# Substitutions in a minibinder against ribosomal protein uS11

The target was the bacterial small ribosomal subunit protein uS11.

Target sequence: MAQARKKKTIRLDRARVHVHSTFNNTIITVTDLTGNAVGWQSGGTAGFTGSRKGTPYAAQLATQAVVRDLKEYGVRSVIVTVDGTGSGRQAVVQTLRSLGIQVEEVRNVTPVSHS

Starting binder: SEEERREYARKVKEAVADVFGEYATEEELARFMEEIEEIVERYEGRENQIALARALLGFYERLRARQ

Predicted starting complex, target first:
């Protein structure tokens, strides 16, 4: 197993993008279609601190980093799941589209107490 | 590098507190923080990032399961 570090051999045609957003932060997790995690980003990983992590702009920058990962994996289209009430939710979807990722579907997930 | 791994671990812990802190108990958060430390010690590079993402999703799923 020579790759040790860096096996950049994750290849996906389609992926799932999971968005969890609150007023304080936005988390974006990427999985294959069966739910296996392949990456993540947040307002903090985008370089923001404090309450700015929950802004639409922080979500936009975090999504740019997600798109770099998606393109590295070869992903052309995604299914987006949106959870939470934070302002970053729409920014993630809009940024995915603007950077050339096809968004096949946007699913809104009811908070745990409502599902 | 070790500094990069620690920074990612800190960002994961921060994200969990920011997004799930209202739903998780102190014990659940503490156990998750320990899980993150184990991952930082065990994995590097992309594998570390994937393990952290898996842990984050697993934590979310555990919170959902107990509604």
């Amino acid at each position: 197993m020579a790759q040790a570090r860096k096996k950049k051999t994750i290849r996906l045609d389609r992926a799932r993008v999971h968005v969890h957003s609150t007023f304080n932060n936005t988390i974006i997790t990427v999985t294959d279609l069966t739910g296996n995690a392949v990456g993540w980003q947040s307002g903090g990983t985008a370089g923001f601190t404090g309450s700015r992590k929950g802004t639409p702009y922080a979500a936009q920058l975090a999504t740019q980093a997600v798109v770099r990962d998606l393109k590295e994996y070869g992903v052309r289209s995604v299914i987006v799941t949106v959870d939470g009430t934070g302002s970053g939710r729409q920014a993630v979807v809009q940024t995915l589209r603007s950077l050339g990722i096809q968004v096949e579907e946007v699913r809104n997930v009811t908070p745990v107490s409502h599902s | 590098s070790e500094e990069e791994r620690r920074e990612y671990a800190r960002k994961v812990k921060e994200a969990v507190a920011d997004v799930f802190g209202e739903y998780a108990t102190e014990e659940e958060l503490a156990r998750f923080m320990e899980e993150i430390e184990e991952i930082v010690e065990r994995y590097e590079g992309r594998e570390n990032q994937i393990a952290l993402a898996r842990a984050l999703l697993g934590f979310y799923e555990r919170l959902r399961a107990r509604q």

All structures and binding changes described here were computed, not measured.

## V19T and Q67L

In the starting binder, which served as the first template, V19 on helix 1 lay against target H20, T22, N25 and I27, and the terminal Q67 touched target V112. The bottom line on V19T with Q67L was essentially unchanged predicted binding, and neither was kept.

T19 still met H20 and I27 and hydrogen-bonded to N25, while L67 stayed on V112. Threonine probably fitted because it shares valine's small, branched shape.

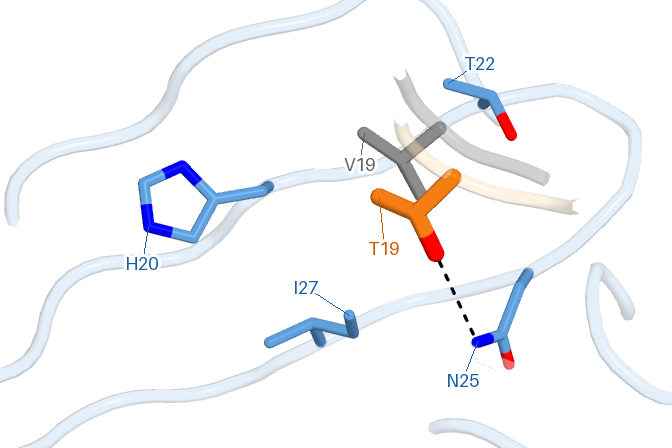
V19T beside target H20, T22, N25 and I27, with the old side chain gray, the new one orange and target residues blue. Dashes in these pictures mark polar contacts in a single prediction; a bond that most other predictions lack is treated as absent in the text.

## F20N and Q67K

Binder F20, on helix 1, rested on target H20, and Q67 on target V112. With F20N and Q67K in place, predicted binding fell sharply, and the binder could not be placed reliably. Losing an aromatic ring against the histidine was a plausible cause, although the two substitutions were not separated.

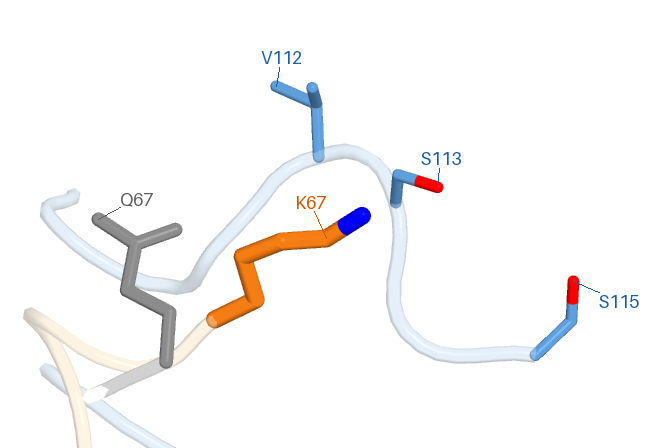
Q67K near target V112, S113 and S115.

## Y23R and R64M

Y23 on helix 1 had no steady partner, and R64 on helix 3 only grazed target V109. The predicted affinity of the variant carrying Y23R and R64M increased, and it became the template.

R23 formed a salt bridge with target D83, which lost its hydrogen bond to binder Y60, and M64 settled on target P111. The new charge pair seemed the likelier contributor, but neither substitution was tested alone.

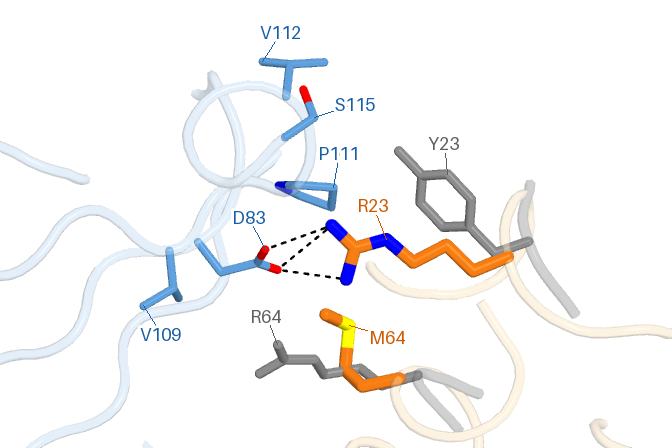
Y23R and R64M with target D83, V109 and P111.

## E14F, R23P and I50Q

On helix 1, E14 and R23 made salt bridges with target K53 and D83, respectively; on helix 3, I50 touched target I10 and V38. Introduced into the template, E14F, R23P and I50Q produced a large loss in predicted binding.

No dependable pose emerged. Removing the charge pairs, putting proline in a helix and making a hydrophobic contact polar could each have contributed.

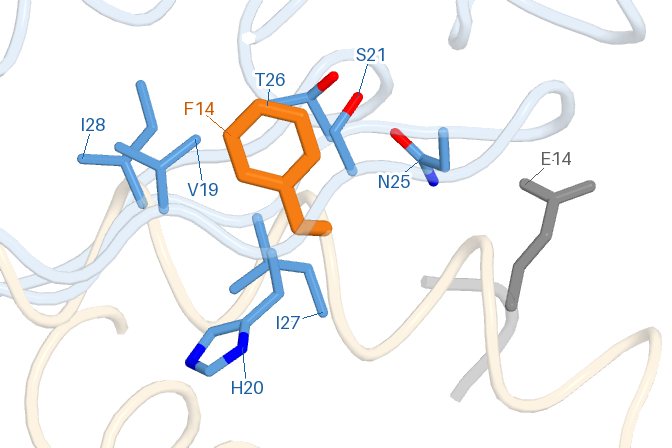
E14F, with the variant overlaid on the template's pose, near target H20, N25 and I27.

## Y60E

The ring of Y60, on helix 3, lay against target H20 and D83. When Y60E was made, modelled binding went down.

E60 still touched H20 and even hydrogen-bonded to it, but the D83 contact was gone. The hydrogen bond apparently could not make up for losing the ring and bringing a carboxylate near an aspartate.

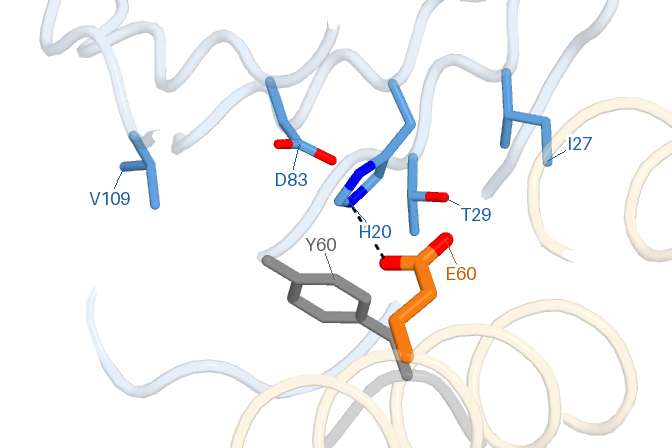
Y60E with target H20, I27, T29 and D83.

## V19M

The V19M variant was built from the template, where the valine sat among target H20, N25 and I27. It was predicted to be much the weaker binder.

M19 kept H20 and I27 and exchanged N25 for target T22, while binder L56 and L57 came away from target T29 and H18. The longer side chain may have propped helix 3 off the target's strands, at a site where compact threonine had been tolerated.

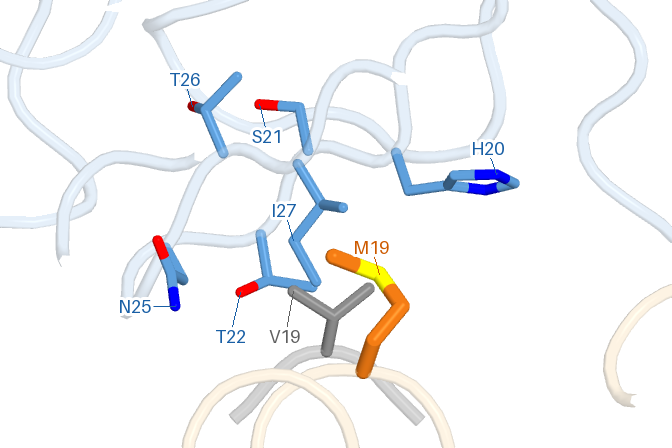
V19M among target H20, T22, N25 and I27.

## Y60F

Y60F removed only the hydroxyl from the binder ring facing target H20 and D83. The net result was about the same predicted binding, so the template kept tyrosine.

F60 preserved both contacts. Set beside the glutamate result, this suggested that the ring mattered and the hydroxyl was dispensable.

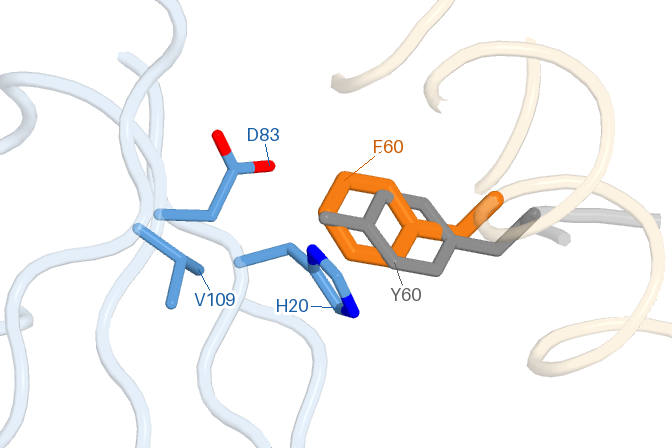
Y60F beside target H20, D83 and V109.

## R46M

R46 on helix 3 formed salt bridges with target D69 and E72 and a hydrogen bond with target Y73. With R46M in place, computed binding stayed level, and the substitution was not adopted.

M46 gave up those interactions and leaned on target I10, while binder Y8 gained contact with target W40. The new packing may have compensated, or the salt bridges may have been worth little, as is common near solvent.

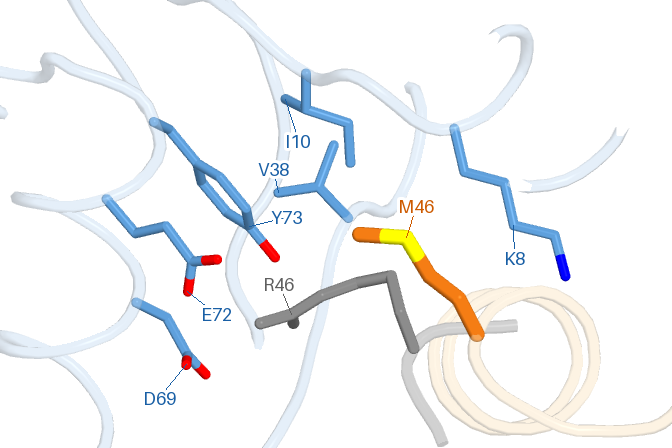
R46M with target I10, D69, E72 and Y73.

## L52K

L52, on helix 3, rested against target W40. The L52K variant's predicted affinity decreased steeply, and no reliable complex was obtained. Lysine presumably put a charge where the indole favored a hydrophobic neighbor, and stripping water from a charge is costly.

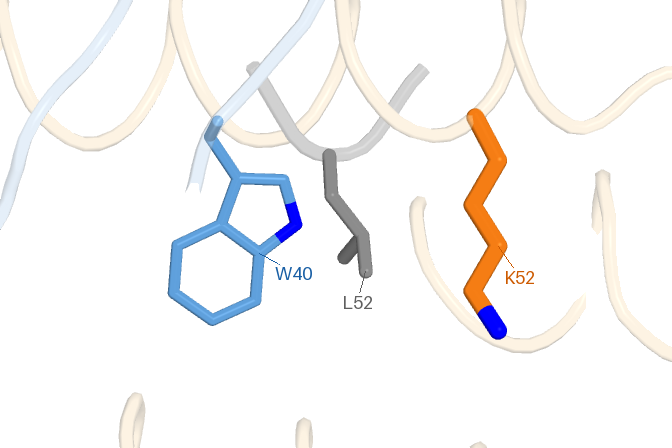
L52K next to target W40, with the variant overlaid on the template's pose.

## R23D and R46E

Binder R23 paired with target D83, and R46 with target D69 and E72. Introduced together, the charge reversals R23D and R46E produced a large loss in modelled binding.

D23 found no steady partner, and E46 only brushed target K6, K7, K8 and I10. Both acids were probably unwelcome near the target's carboxylates. Methionine had shown that the salt bridges at 46 could be spared, but not that a negative charge was harmless there.

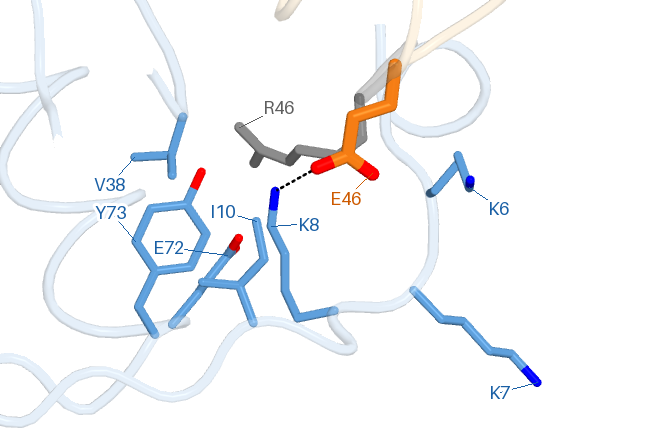
R46E with target K6, K7, K8, I10 and E72.

## Y60L

Y60L replaced the binder's ring against target H20 and D83 with an aliphatic side chain. When it was made, predicted binding went down.

L60 touched H20 but no longer reached D83. Since phenylalanine had been tolerated, the site appeared to need an aromatic ring's reach and flat face beyond mere hydrophobicity.

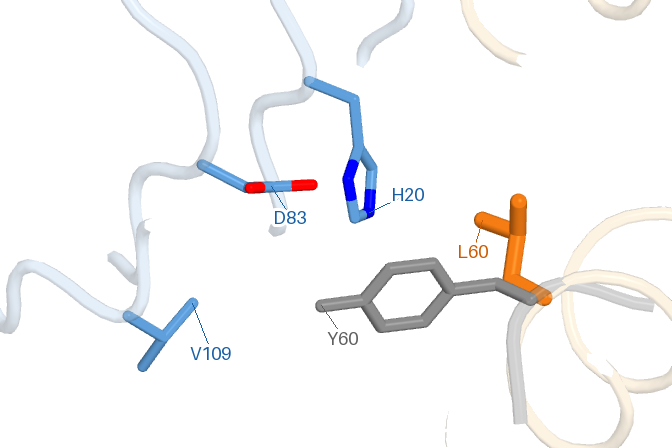
Y60L near target H20, D83 and V109.

## E14K, D18L and L57P

Binder E14 and D18 both paired with target K53, and D18 also engaged target T22, N24 and N25. On helix 3, L57 covered target H18 and T29. The variant built with E14K, D18L and L57P was predicted to be a far weaker binder.

Its position on the target was uncertain. Likely liabilities included losing both acids beside K53 and straining helix 3 with proline, though their shares could not be assigned.

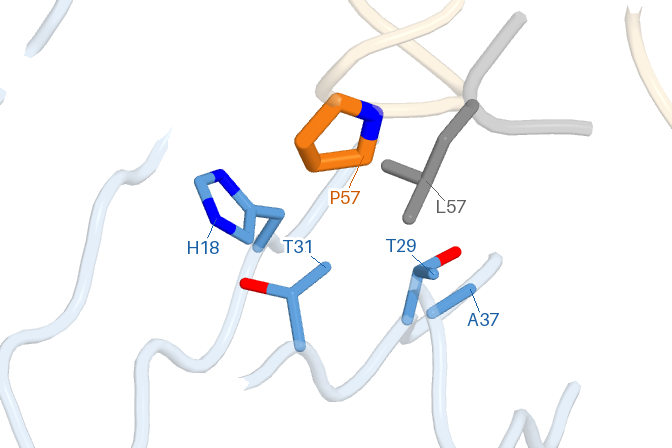
L57P with target H18, T29, T31 and A37.

## A15P

A15, on helix 1, touched target I27. The bottom line on A15P was no appreciable change in predicted binding, and alanine stayed.

P15 kept I27 and added target W40 and S42. The extra packing may have offset proline's usual cost in a helix.

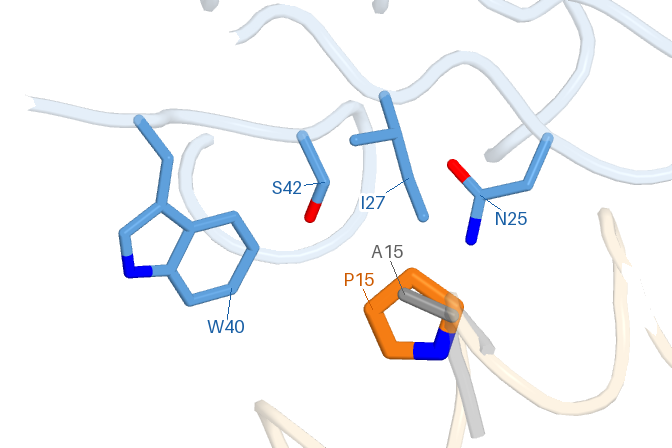
A15P among target N25, I27, W40 and S42.

## Q49N

Q49 on helix 3 only skimmed target G39, W40 and Q41. With Q49N in place, predicted binding rose, and this variant became the template.

N49 sat against G39 and hydrogen-bonded to the backbone of W40, and binder Y8 also gained a hydrogen bond to W40. Shortening the side chain by one methylene apparently brought its amide into register with the target strand.

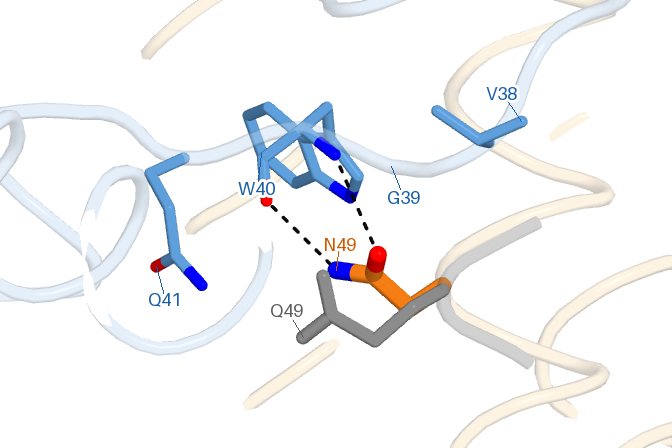
Q49N along target V38, G39, W40 and Q41.

## E22P, N48R and M64R

Neither E22 on helix 1 nor N48 on helix 3 had a steady target contact, and M64 by now only grazed target P111. With E22P, N48R and M64R, computed affinity increased, and all three were carried forward.

The restored R64 formed a salt bridge with target D83 and lay against target V109, hydrogen-bonding to its backbone. Binder K11 gained a hydrogen bond to target G44, while D18 lost its salt bridge to target K53. R64 offered the most visible explanation, but P22 and R48, though still without partners, may have acted indirectly.

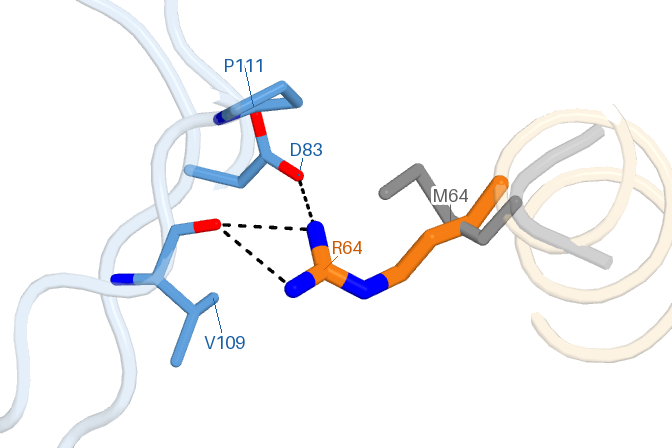
M64R with target D83, V109 and P111.

## K11H, V12M and A15W

Along helix 1, K11 met target G44 and T45, V12 met target W40, and A15 met target I27. Introduced into the template, K11H, V12M and A15W produced a large predicted loss in binding.

H11 had no steady contact, M12 remained on W40, and W15 spread over target N25, I27, S42, G43, G44 and K53. Tryptophan may have crowded a space that accepted alanine and proline, although losing the lysine could also have mattered.

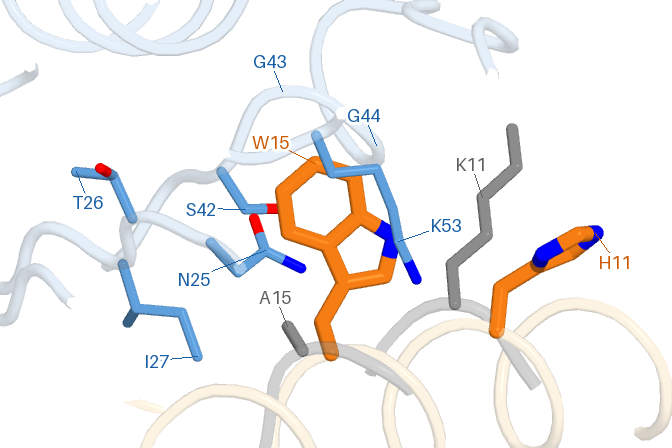
A15W and K11H near target N25, I27, S42, G44 and K53.

## L52M, L56H and R64Y

Binder L52 and L56 both touched target W40, L56 also met target T29, and R64 held target D83 and V109. When L52M, L56H and R64Y were made, modelled binding went down markedly.

M52 stayed on W40, H56 hydrogen-bonded to it, and Y64 hydrogen-bonded to D83. However, the salt bridge at 64 disappeared, as did binder N49's bond to the W40 backbone. The new polar contacts were probably poor replacements for those interactions and for leucine's packing.

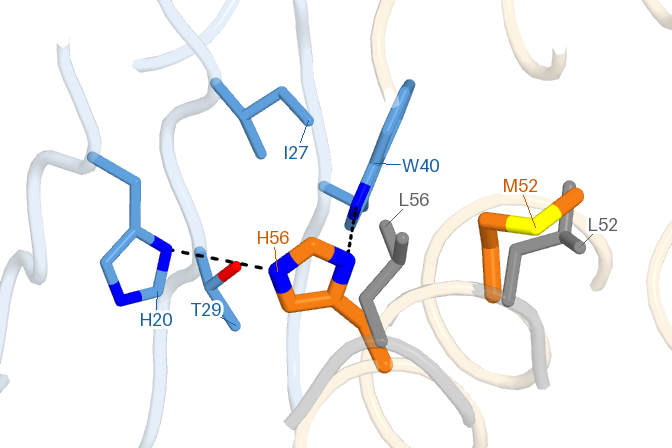
L56H and L52M with target I27, T29 and W40.

## V12I, L57W and Y60T

In the template, V12 touched target W40, L57 lay across target H18, T29, T31 and A37, and Y60 engaged target H20 and D83. The variant built with V12I, L57W and Y60T was predicted to be the weaker binder.

I12 kept W40. W57 retained H18 and T31 and hydrogen-bonded to the backbone of target G35, while T60 scarcely reached H20. The loss fitted the earlier preference for a ring at 60, without clearing the other substitutions.

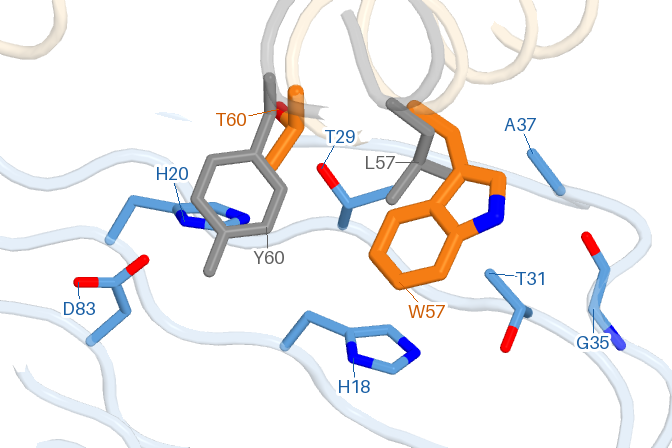
L57W and Y60T with target H18, H20, T31, G35 and D83.

## V12L, I50K and Y60R

Binder V12 rested on target W40, I50 on target V38, and Y60 on target H20 and D83. The net result of V12L, I50K and Y60R was much poorer predicted binding.

Each new residue kept those partners, and R60 added a salt bridge to D83, so the local contacts did not explain the drop. Binder Y8 and K11 both left target T45, possibly reflecting a shift of helix 1.

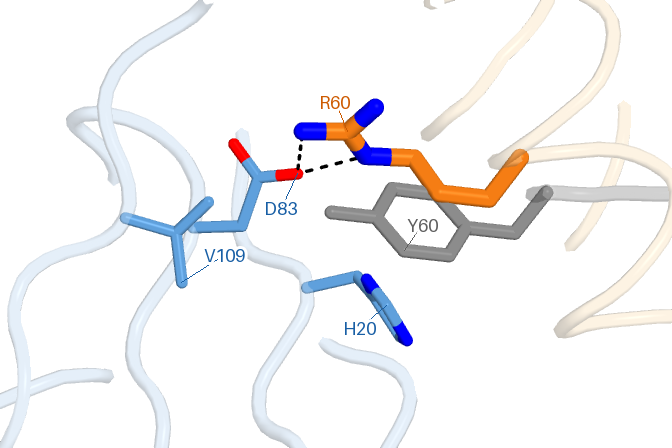
Y60R beside target H20, D83 and V109.

## The design with E22P, Y23R, N48R and Q49N

The best design overall was the template left by E22P, N48R and M64R. It also carried Y23R and Q49N, with position 64 back at its original arginine. Its predicted binding was far better than that of the start, and its interface was modelled with confidence.

Final binder: SEEERREYARKVKEAVADVFGPRATEEELARFMEEIEEIVERYEGRERNIALARALLGFYERLRARQ

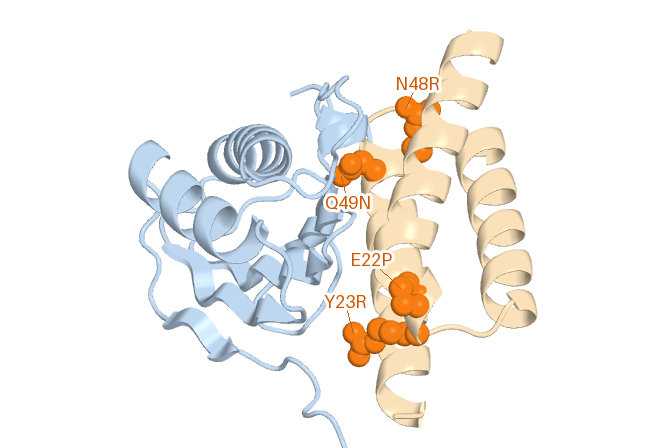
The final complex, with the target pale blue, the binder pale orange and side chains that differ from the start as orange spheres.

## What the predictions favored

The predictions favored two helices laying close-fitting hydrophobic side chains across the target's strands. On helix 1, that meant compact residues at 15 and 19 over target I27, with F20 against target H20. Binder V12, L52, A53 and L56 surrounded target W40, and L57 covered target H18 and T29. Position 60 did best with tyrosine or phenylalanine.

Around this core, the favored polar groups were asparagine at 49 for the target W40 backbone and, on evidence from combined substitutions, arginines at 23 and 64 for target D83. The best design also retained K11 by target G44, E14 by target K53 and D18 by target N25, whereas the salt bridges at 46 were replaceable.

The clearest things to avoid were a long side chain at 19, a positive charge at 52 and loss of the ring at 60. Combined variants also cast suspicion on bulk at 15, polar residues at 20 or 56, acids at 23 and 46, and proline at 23 or 57. An added hydrogen bond or salt bridge did not rescue predicted binding when the fit of the core was disturbed.